The starting design is a 67-residue minibinder of three helices, modelled against a DUF1579 domain-containing protein from Streptosporangiaceae.

Target sequence: MDHSDLVGVWDSVPYDYGALETCWLAFLQDGRGWAAWANLAGGIEVSRFRWCCPAANVLELRYEWHASGDWRQTGSSLAFTTITGEQWDSEVVRTGFAIEPDEAVMAQTPFTALHLEPDSLLCQDYACVRREVSIDDDPAQSISPWPSSEL

Starting binder: DEEAKKEFDQLLSMLMELDFEKKTNKSLSKKDKDEIEIAKGVVVDAMIEVSDNSDLDYGKILFIVSR

Structure prediction before any mutation:
Amino acid sequence: MDHSDLVGVWDSVPYDYGALETCWLAFLQDGRGWAAWANLAGGIEVSRFRWCCPAANVLELRYEWHASGDWRQTGSSLAFTTITGEQWDSEVVRTGFAIEPDEAVMAQTPFTALHLEPDSLLCQDYACVRREVSIDDDPAQSISPWPSSEL
Amino acid sequence: DEEAKKEFDQLLSMLMELDFEKKTNKSLSKKDKDEIEIAKGVVVDAMIEVSDNSDLDYGKILFIVSR
């Protein structure tokens, strides 16, 4: 069973307005994805993974690459300007998840939420920003493109 | 303007204290957390006003806290 309901961009902001840092997730339909974190001092981290759902309501992330560095604003988004550290990885994480409607005190409208189990990732609660997503939404894509895997 | 910088830094310090309280005080109710979020909104609005009335570049800070 594919879990197309996960495909898109998910952001912690509605649950944590005015936070000094933010995190978000992206899931591509082709099984690639990333977790990102950024702070107000210019720091950013990205963790790239492959993802699947091995069972109903179970999300598996297979991490491949982590980068840290500095960000700058690009339109309404942000991207790496400099990578100051990077690390390859093969860690696998599994978490239960739920997708449901929700609301938050600082959000103007109700939203579709993604809830993960406690301690699974840096943030556990996310709001769907949009379902349209491509590899170009990866904050590190322009300076460290995803490797081509078409052989 | 030094007065604008001082005012912005004081507001940022207030925001940081509110954020720290929300994230570290395990005895807060949902109502308490919601009240902290509303207070953070007031502080962020004031930070935007100070920045709009000055030549200082706070864009990176504001991009994160006002998302």

The binder's first two helices lie along the target's loop from Asp16 to Leu20, and the second also reaches the target's Val105. The third helix meets the target around Leu40 and Trp71, and the binder's tail extends to the target's Asp11. All structures and binding outcomes here come from computation, not measurement. Each candidate carries edits to the binder and is compared with the parent, the best design so far.

What does Ile64Arg do in the third helix?

Prediction: The candidate is a poorer predicted binder. Ile64 nestles among the target's Leu20, Glu21, Ala38, Asn39, Leu40 and Trp71, whereas arginine only grazes the target's Ser76. The binder shifts, and its Phe63 loses the target's Trp71 and Gln73. This largely nonpolar pocket probably cannot accommodate a long, charged side chain.

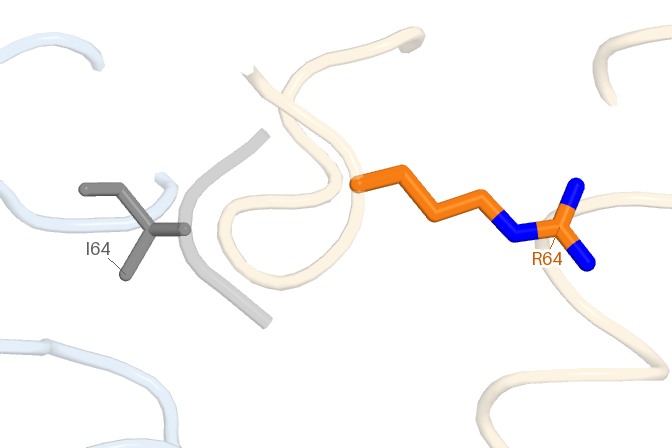
Ile64Arg with the old binder overlaid on the new pose, old side chain gray and new orange; target residues, blue in these close-ups, are too distant to appear. Each close-up shows one of several predicted models, with close polar atoms joined by dashes; the description keeps to bonds found in a majority of the models.

How does Glu37Leu fare in the second helix?

Prediction: Predicted affinity is higher, and this becomes the parent. Glu37 hydrogen-bonds to the backbone of the target's Tyr17 but puts negative charge beside the target's Asp16. Leucine gives up that bond, still touches the target's Asp16, Tyr17 and Val105, and adds Met106. Less repulsion and more nonpolar contact likely outweigh the loss.

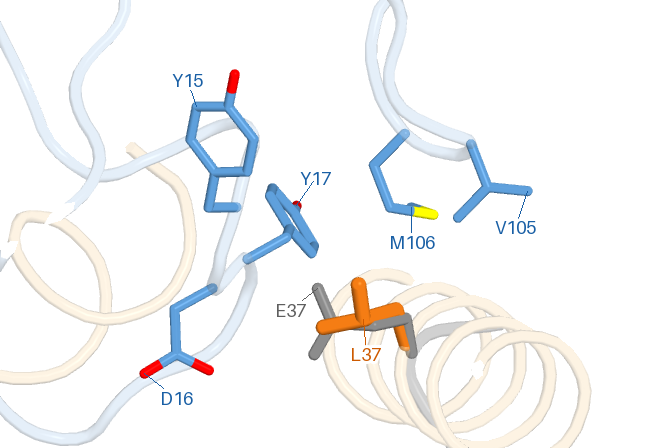
Glu37Leu with the target's Tyr15, Asp16, Tyr17, Val105 and Met106.

What follows from Ile64His?

Prediction: This is a much poorer predicted binder. No reliable pose emerges, so histidine's contacts are unknown. Its flat, polar ring may be a poor substitute for branched hydrocarbon between the target's Leu20, Leu40 and Trp71.

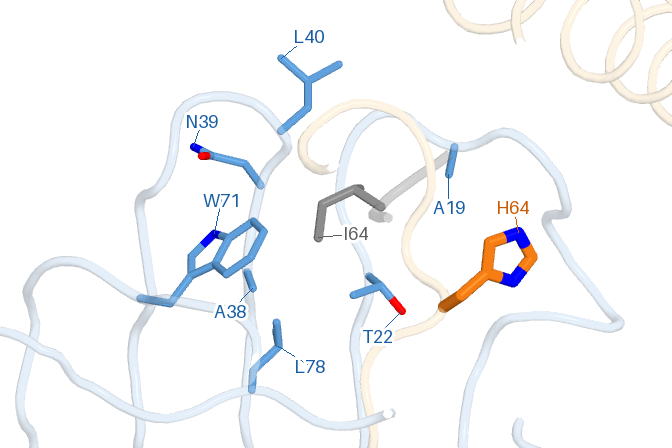
Ile64His overlaid on the parent's pose, near the target's Ala38, Asn39, Leu40 and Trp71.

What about Met14Arg/Met16Ala/Lys22Phe, all in the first helix?

Prediction: The candidate is a better predicted binder and becomes the parent, retaining Leu37. Position 14 has no consistent target contact either way, and Ala16 only brushes the target's Leu20, which methionine leaned against. Phe22 rests against the target's Asp16 in place of lysine's salt bridge. The binder's Lys23 and Lys40 also lose their bridges to Asp16, while its Asp19 leaves that like charge and meets the target's Ala19. Relieved repulsion may help, but no single edit can be credited.

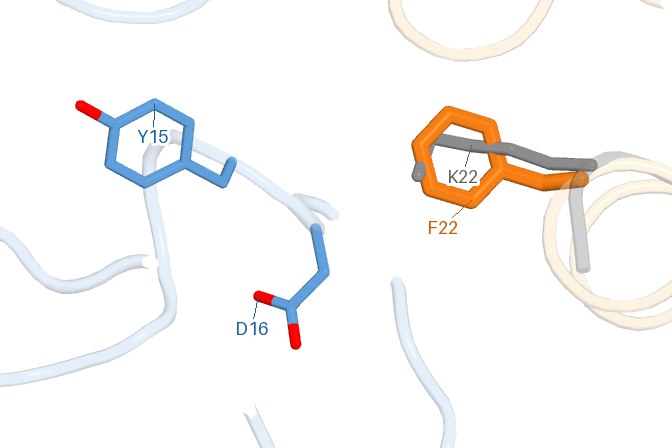
Lys22Phe with the target's Tyr15 and Asp16.

How does Leu15Tyr/Lys60Phe/Arg67Asn compare?

Prediction: Predicted affinity falls sharply, and the binder cannot be placed reliably. In the parent, Leu15 contacts the target's Gly18 and Leu20, Lys60 hydrogen-bonds to the backbone of the target's Trp71, and Arg67 pairs with the target's Asp11. Phenylalanine cannot offer that side-chain bond, nor asparagine the charge, though the cause remains unresolved.

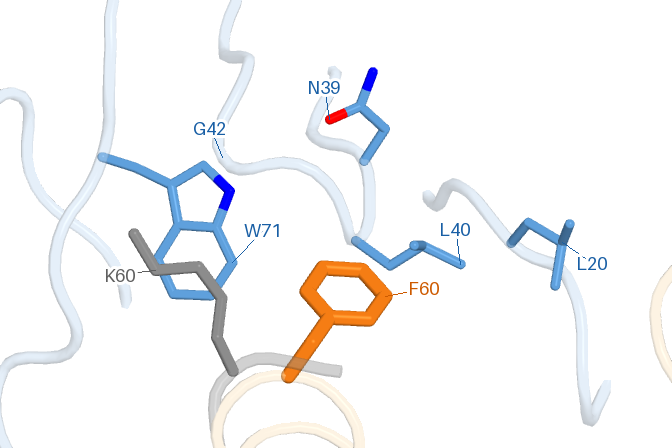
Lys60Phe overlaid on the parent's pose, near the target's Leu40, Gly42 and Trp71.

Where does Ala16Met/Phe22Lys/Phe63Tyr lead?

Prediction: It yields a poorer predicted binder. The two reversions bring back contact with the target's Leu20 and the salt bridges to its Asp16, but the binder's Asp19 again sits near that acid. Tyr63 keeps phenylalanine's contacts and adds a hydrogen bond to the backbone of the target's Ser76. Extra polar bonds do not guarantee a better prediction.

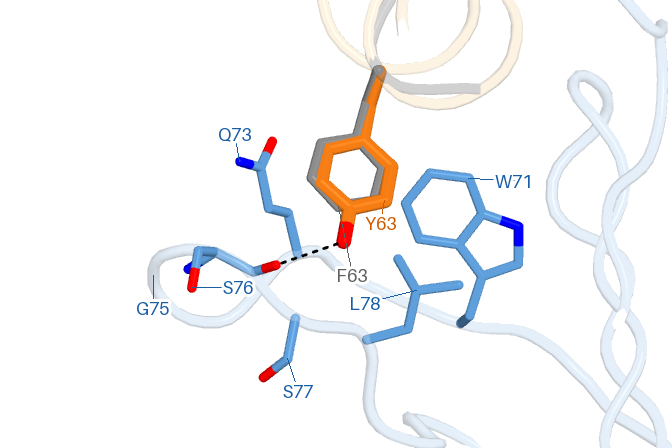
Phe63Tyr with the target's Trp71, Gln73, Ser76, Ser77 and Leu78.

What is the effect of Phe22Ser/Val65Gly/Arg67His?

Prediction: Predicted affinity is much lower. Ser22 loses hold of the target's Asp16. His67 makes a hydrogen bond to the target's Asp11 instead of a salt bridge, and no longer reaches its Thr22. Gly65 forms a backbone hydrogen bond with the target's Gly18, but glycine may also loosen the helix end.

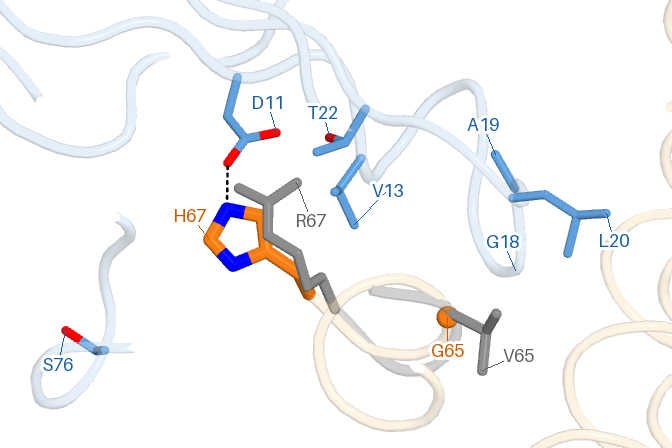
Arg67His and Val65Gly with the target's Asp11, Val13, Gly18 and Thr22.

How does the binder respond to Phe22Leu/Leu37Val/Arg67Lys?

Prediction: The result is a poorer predicted binder. Leu22 leaves the target's Asp16 and only skims Tyr15. Val37 keeps the target's Val105 and Met106 but misses Asp16 and Tyr17. Lys67 preserves the salt bridge to the target's Asp11 without the hydrogen bond to Thr22. Each replacement is smaller, so lost reach is a plausible shared cause.

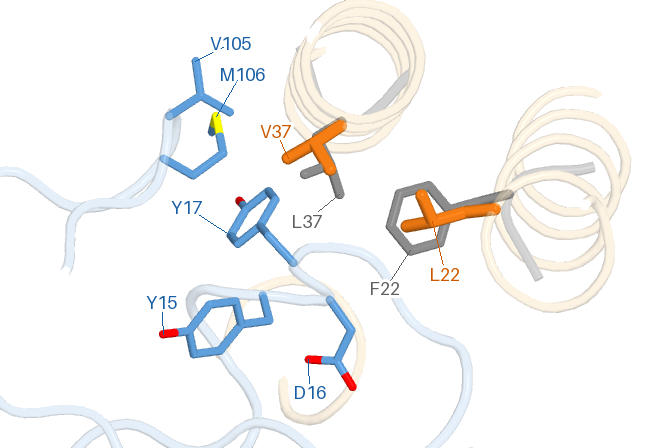
Leu37Val and Phe22Leu with the target's Tyr15, Asp16, Tyr17, Val105 and Met106.

What happens with Lys23Glu/Ile64Val/Arg67Leu?

Prediction: Predicted affinity drops steeply. The parent's Lys23 forms a salt bridge with the target's Glu21, whereas glutamate sits near the similarly charged Asp16. Val64 loses the target's Leu20 and Ala38. Leu67 still touches the target's Val13 and Thr22 but makes neither of arginine's polar bonds. Any of these could contribute, and this acidic surface seems ill suited to a more negative binder.

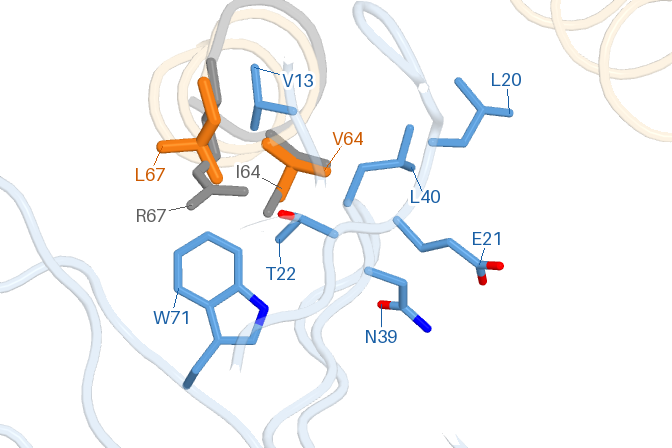
Ile64Val and Arg67Leu with the target's Val13, Leu20, Thr22, Leu40 and Trp71.

What does Lys40Phe do in the second helix?

Prediction: It makes a far poorer predicted binder, with no dependable pose. Lys40 lies against the target's Gly18 and hydrogen-bonds to the backbone of its Tyr17. This exposed loop backbone probably suits a slender, flexible donor, and a phenyl ring is neither.

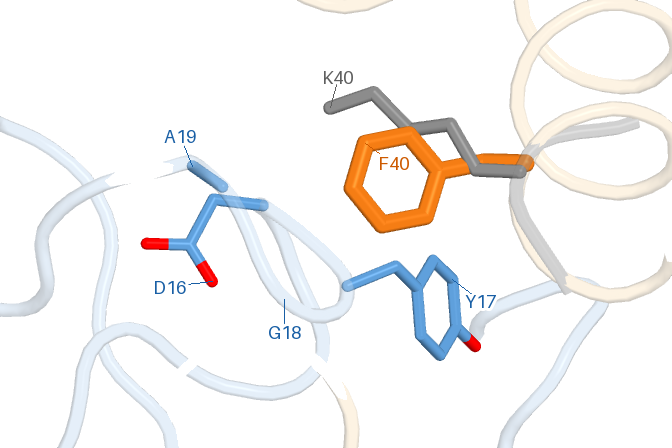
Lys40Phe with the target's Asp16, Tyr17, Gly18 and Ala19.

And Asp19Leu/Asp34Met/Lys40Phe?

Prediction: Predicted affinity is again much lower, and the placement is uncertain. The parent's Asp19 and Asp34 touch the target's Ala19 and Val105, respectively. Making them hydrophobic does not compensate for Phe40, which produces a large drop alone, so little can be learned about them individually.

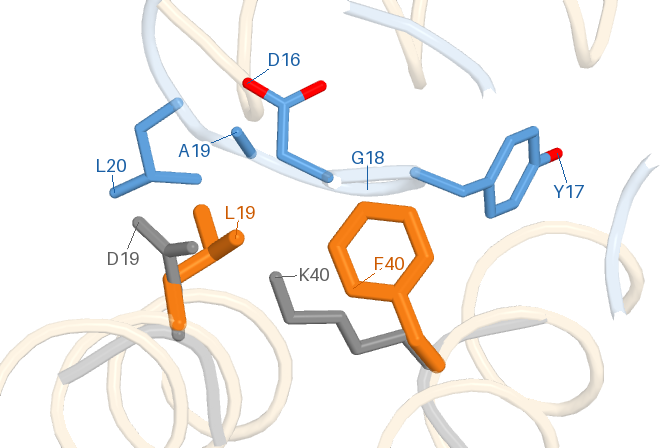
Asp19Leu and Lys40Phe overlaid on the parent's pose, along the target's Asp16 to Leu20.

How does Phe63Trp fare in the third helix?

Prediction: Predicted affinity is about the same, and the parent stays. Tryptophan keeps the target's Gln73, Ser77 and Leu78 but loses Trp71 and Ser76. The site appears to accept a larger ring without rewarding it.

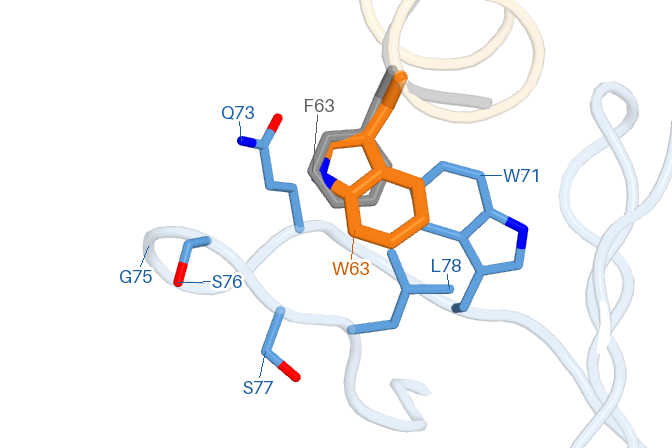
Phe63Trp with the target's Trp71, Gln73, Ser76, Ser77 and Leu78.

What comes of Asp19Met/Ile38Val/Ile64Val?

Prediction: The candidate is a much poorer predicted binder and has no trustworthy pose. The edits alter the contact with the target's Ala19, shorten the side chain against its Val105, and take a carbon out of the pocket by its Leu40. Both candidates with Val64 so far fare badly, which suggests underfilling, but neither isolates it.

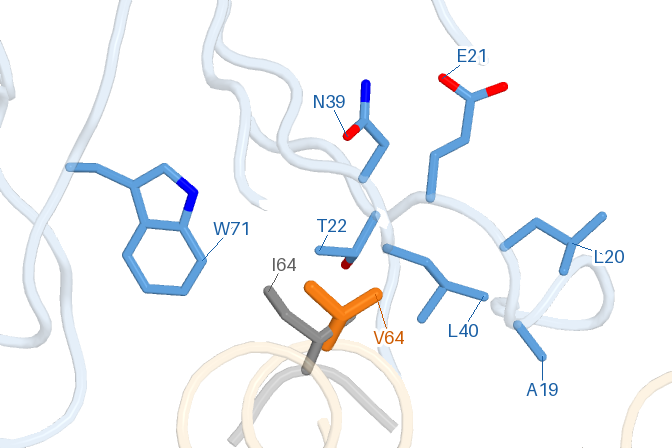
Ile64Val with the target's Leu20, Glu21, Asn39, Leu40 and Trp71.

What would Leu15Tyr/Asp34Asn/Lys60Arg change?

Prediction: Predicted affinity is far lower, with no settled placement. Asn34 removes a charge beside the target's Val105, and Arg60 keeps one beside its Trp71. Tyr15, shared with an earlier unplaced candidate, might crowd the target's Gly18 and Leu20, but there are no modelled contacts to confirm this.

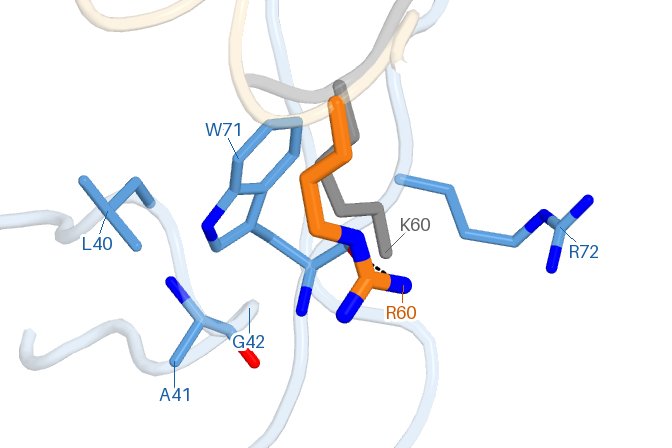
Lys60Arg with the target's Leu40, Gly42, Trp71 and Arg72.

How does Leu15Ile/Gly41Met/Val65Gly perform?

Prediction: A much poorer predicted binder results. Ile15 keeps the target's Gly18 but loses Leu20. Met41 presses against the target's Tyr17 and Met106, which glycine hardly reached, and Gly65 bonds to the backbone of the target's Gly18. With so much apparently gained, the contacts do not explain the size of the drop.

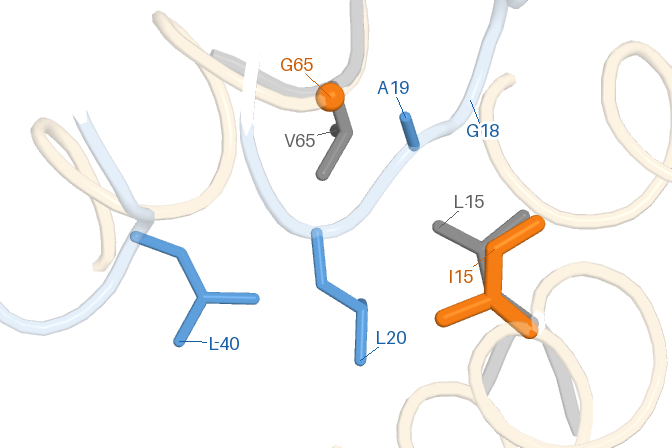
Val65Gly and Leu15Ile with the target's Gly18, Ala19, Leu20 and Leu40.

What about Val65Arg, at the end of the third helix?

Prediction: Predicted affinity is lower. Val65 lightly touches the target's Tyr17 to Leu20 stretch and Leu40, whereas arginine finds no lasting partner. The binder's Lys60 loses its bond to the target's Trp71, and its Ile61 loses the target's Leu40. Despite some new contacts elsewhere, the long side chain seems to unseat this helix.

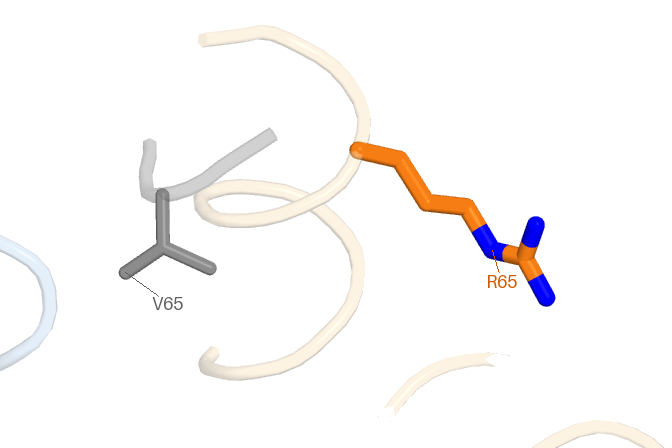
Val65Arg with the old binder overlaid on the new pose and no target residue near enough to draw.

What does Phe63Tyr do by itself?

Prediction: Predicted affinity is essentially unchanged, so the edit is not kept. The ring retains the target's Trp71, Gln73, Ser76, Ser77 and Leu78, and the added hydrogen bond to Ser76's backbone may merely replace one with water. The earlier decline with Ala16Met/Phe22Lys/Phe63Tyr therefore probably comes from one or both reversions.

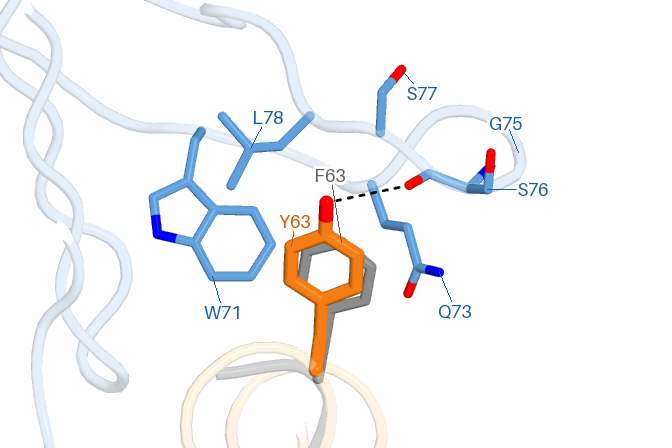
Phe63Tyr with the target's Trp71, Gln73, Gly75, Ser76, Ser77 and Leu78.

Where does Leu12Phe/Lys40Tyr/Arg67Gly leave the design?

Prediction: It is a far poorer predicted binder, without a reliable pose. Phe12 enlarges a residue at the fringe of the target's Leu20 and Leu40, and Gly67 removes the side chain that pairs with the target's Asp11. Tyr40 again puts a ring where lysine meets the target's Tyr17 backbone, echoing Lys40Phe, though the blame cannot be divided.

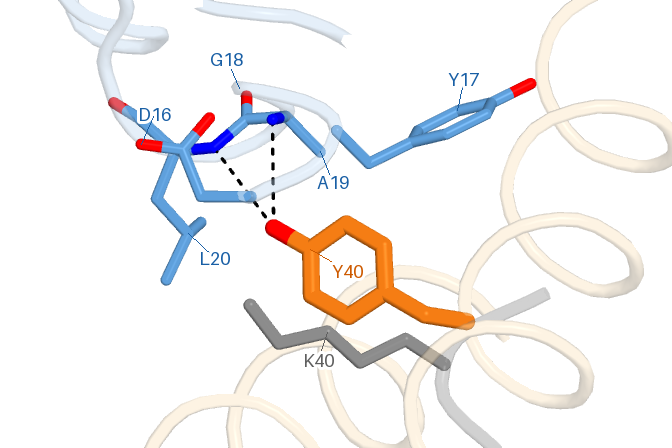
Lys40Tyr with the target's loop from Asp16 to Leu20.

How does Val65Ile compare?

Prediction: The candidate is a comparable predicted binder, and the parent stands. Where valine makes only glancing contacts, Ile65 forms a backbone hydrogen bond with the target's Gly18. Gly65 makes that bond too, so it is no sign of improvement in itself. A similar branched side chain seems simply to be tolerated.

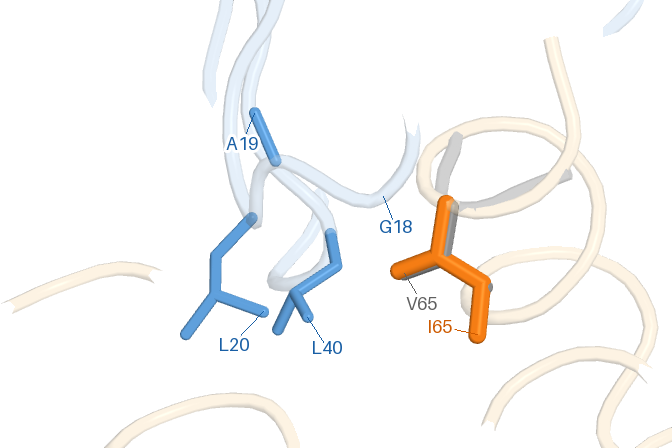
Val65Ile with the target's Gly18, Ala19, Leu20 and Leu40.

The best design overall carries Met14Arg/Met16Ala/Lys22Phe/Glu37Leu. It is a far better predicted binder than the start, and its interface is modelled with confidence.

Final binder: DEEAKKEFDQLLSRLAELDFEFKTNKSLSKKDKDEILIAKGVVVDAMIEVSDNSDLDYGKILFIVSR

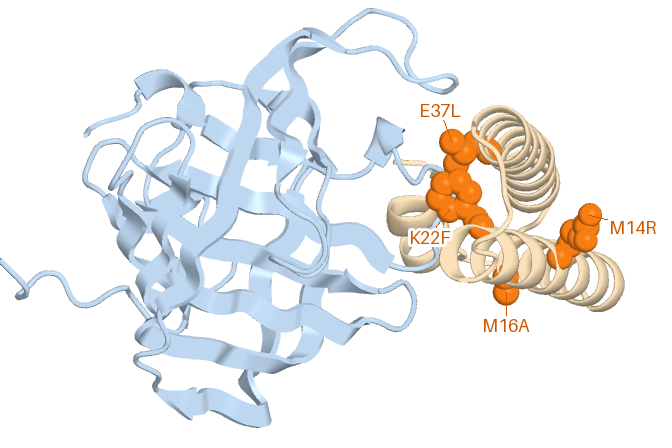
The final complex, with the target pale blue, the binder pale orange and side chains that differ from the start as orange spheres.

For this target, the predictions favor isoleucine at binder position 64, filling the pocket lined by the target's Leu20, Leu40 and Trp71, and an aromatic ring at 63, where phenylalanine, tyrosine and tryptophan perform alike. They favor leucine at 37, spanning the target's Tyr17, Val105 and Met106, lysine at 40 for the loop backbone, and valine or isoleucine at 65.

Support is less direct for positions changed only in groups. There the predictions favor Phe22 with Ala16 in the first helix, and keeping the binder's Leu15 against the target's Leu20, Lys23 against Glu21, Lys60 against Trp71 and Arg67 against Asp11 and Thr22. They argue against acidic side chains near the target's Asp16, arginine or histidine at binder position 64, arginine at 65 and a ring at 40. More tentatively, they also disfavor tyrosine at 15, valine at 64 and glycine at 65.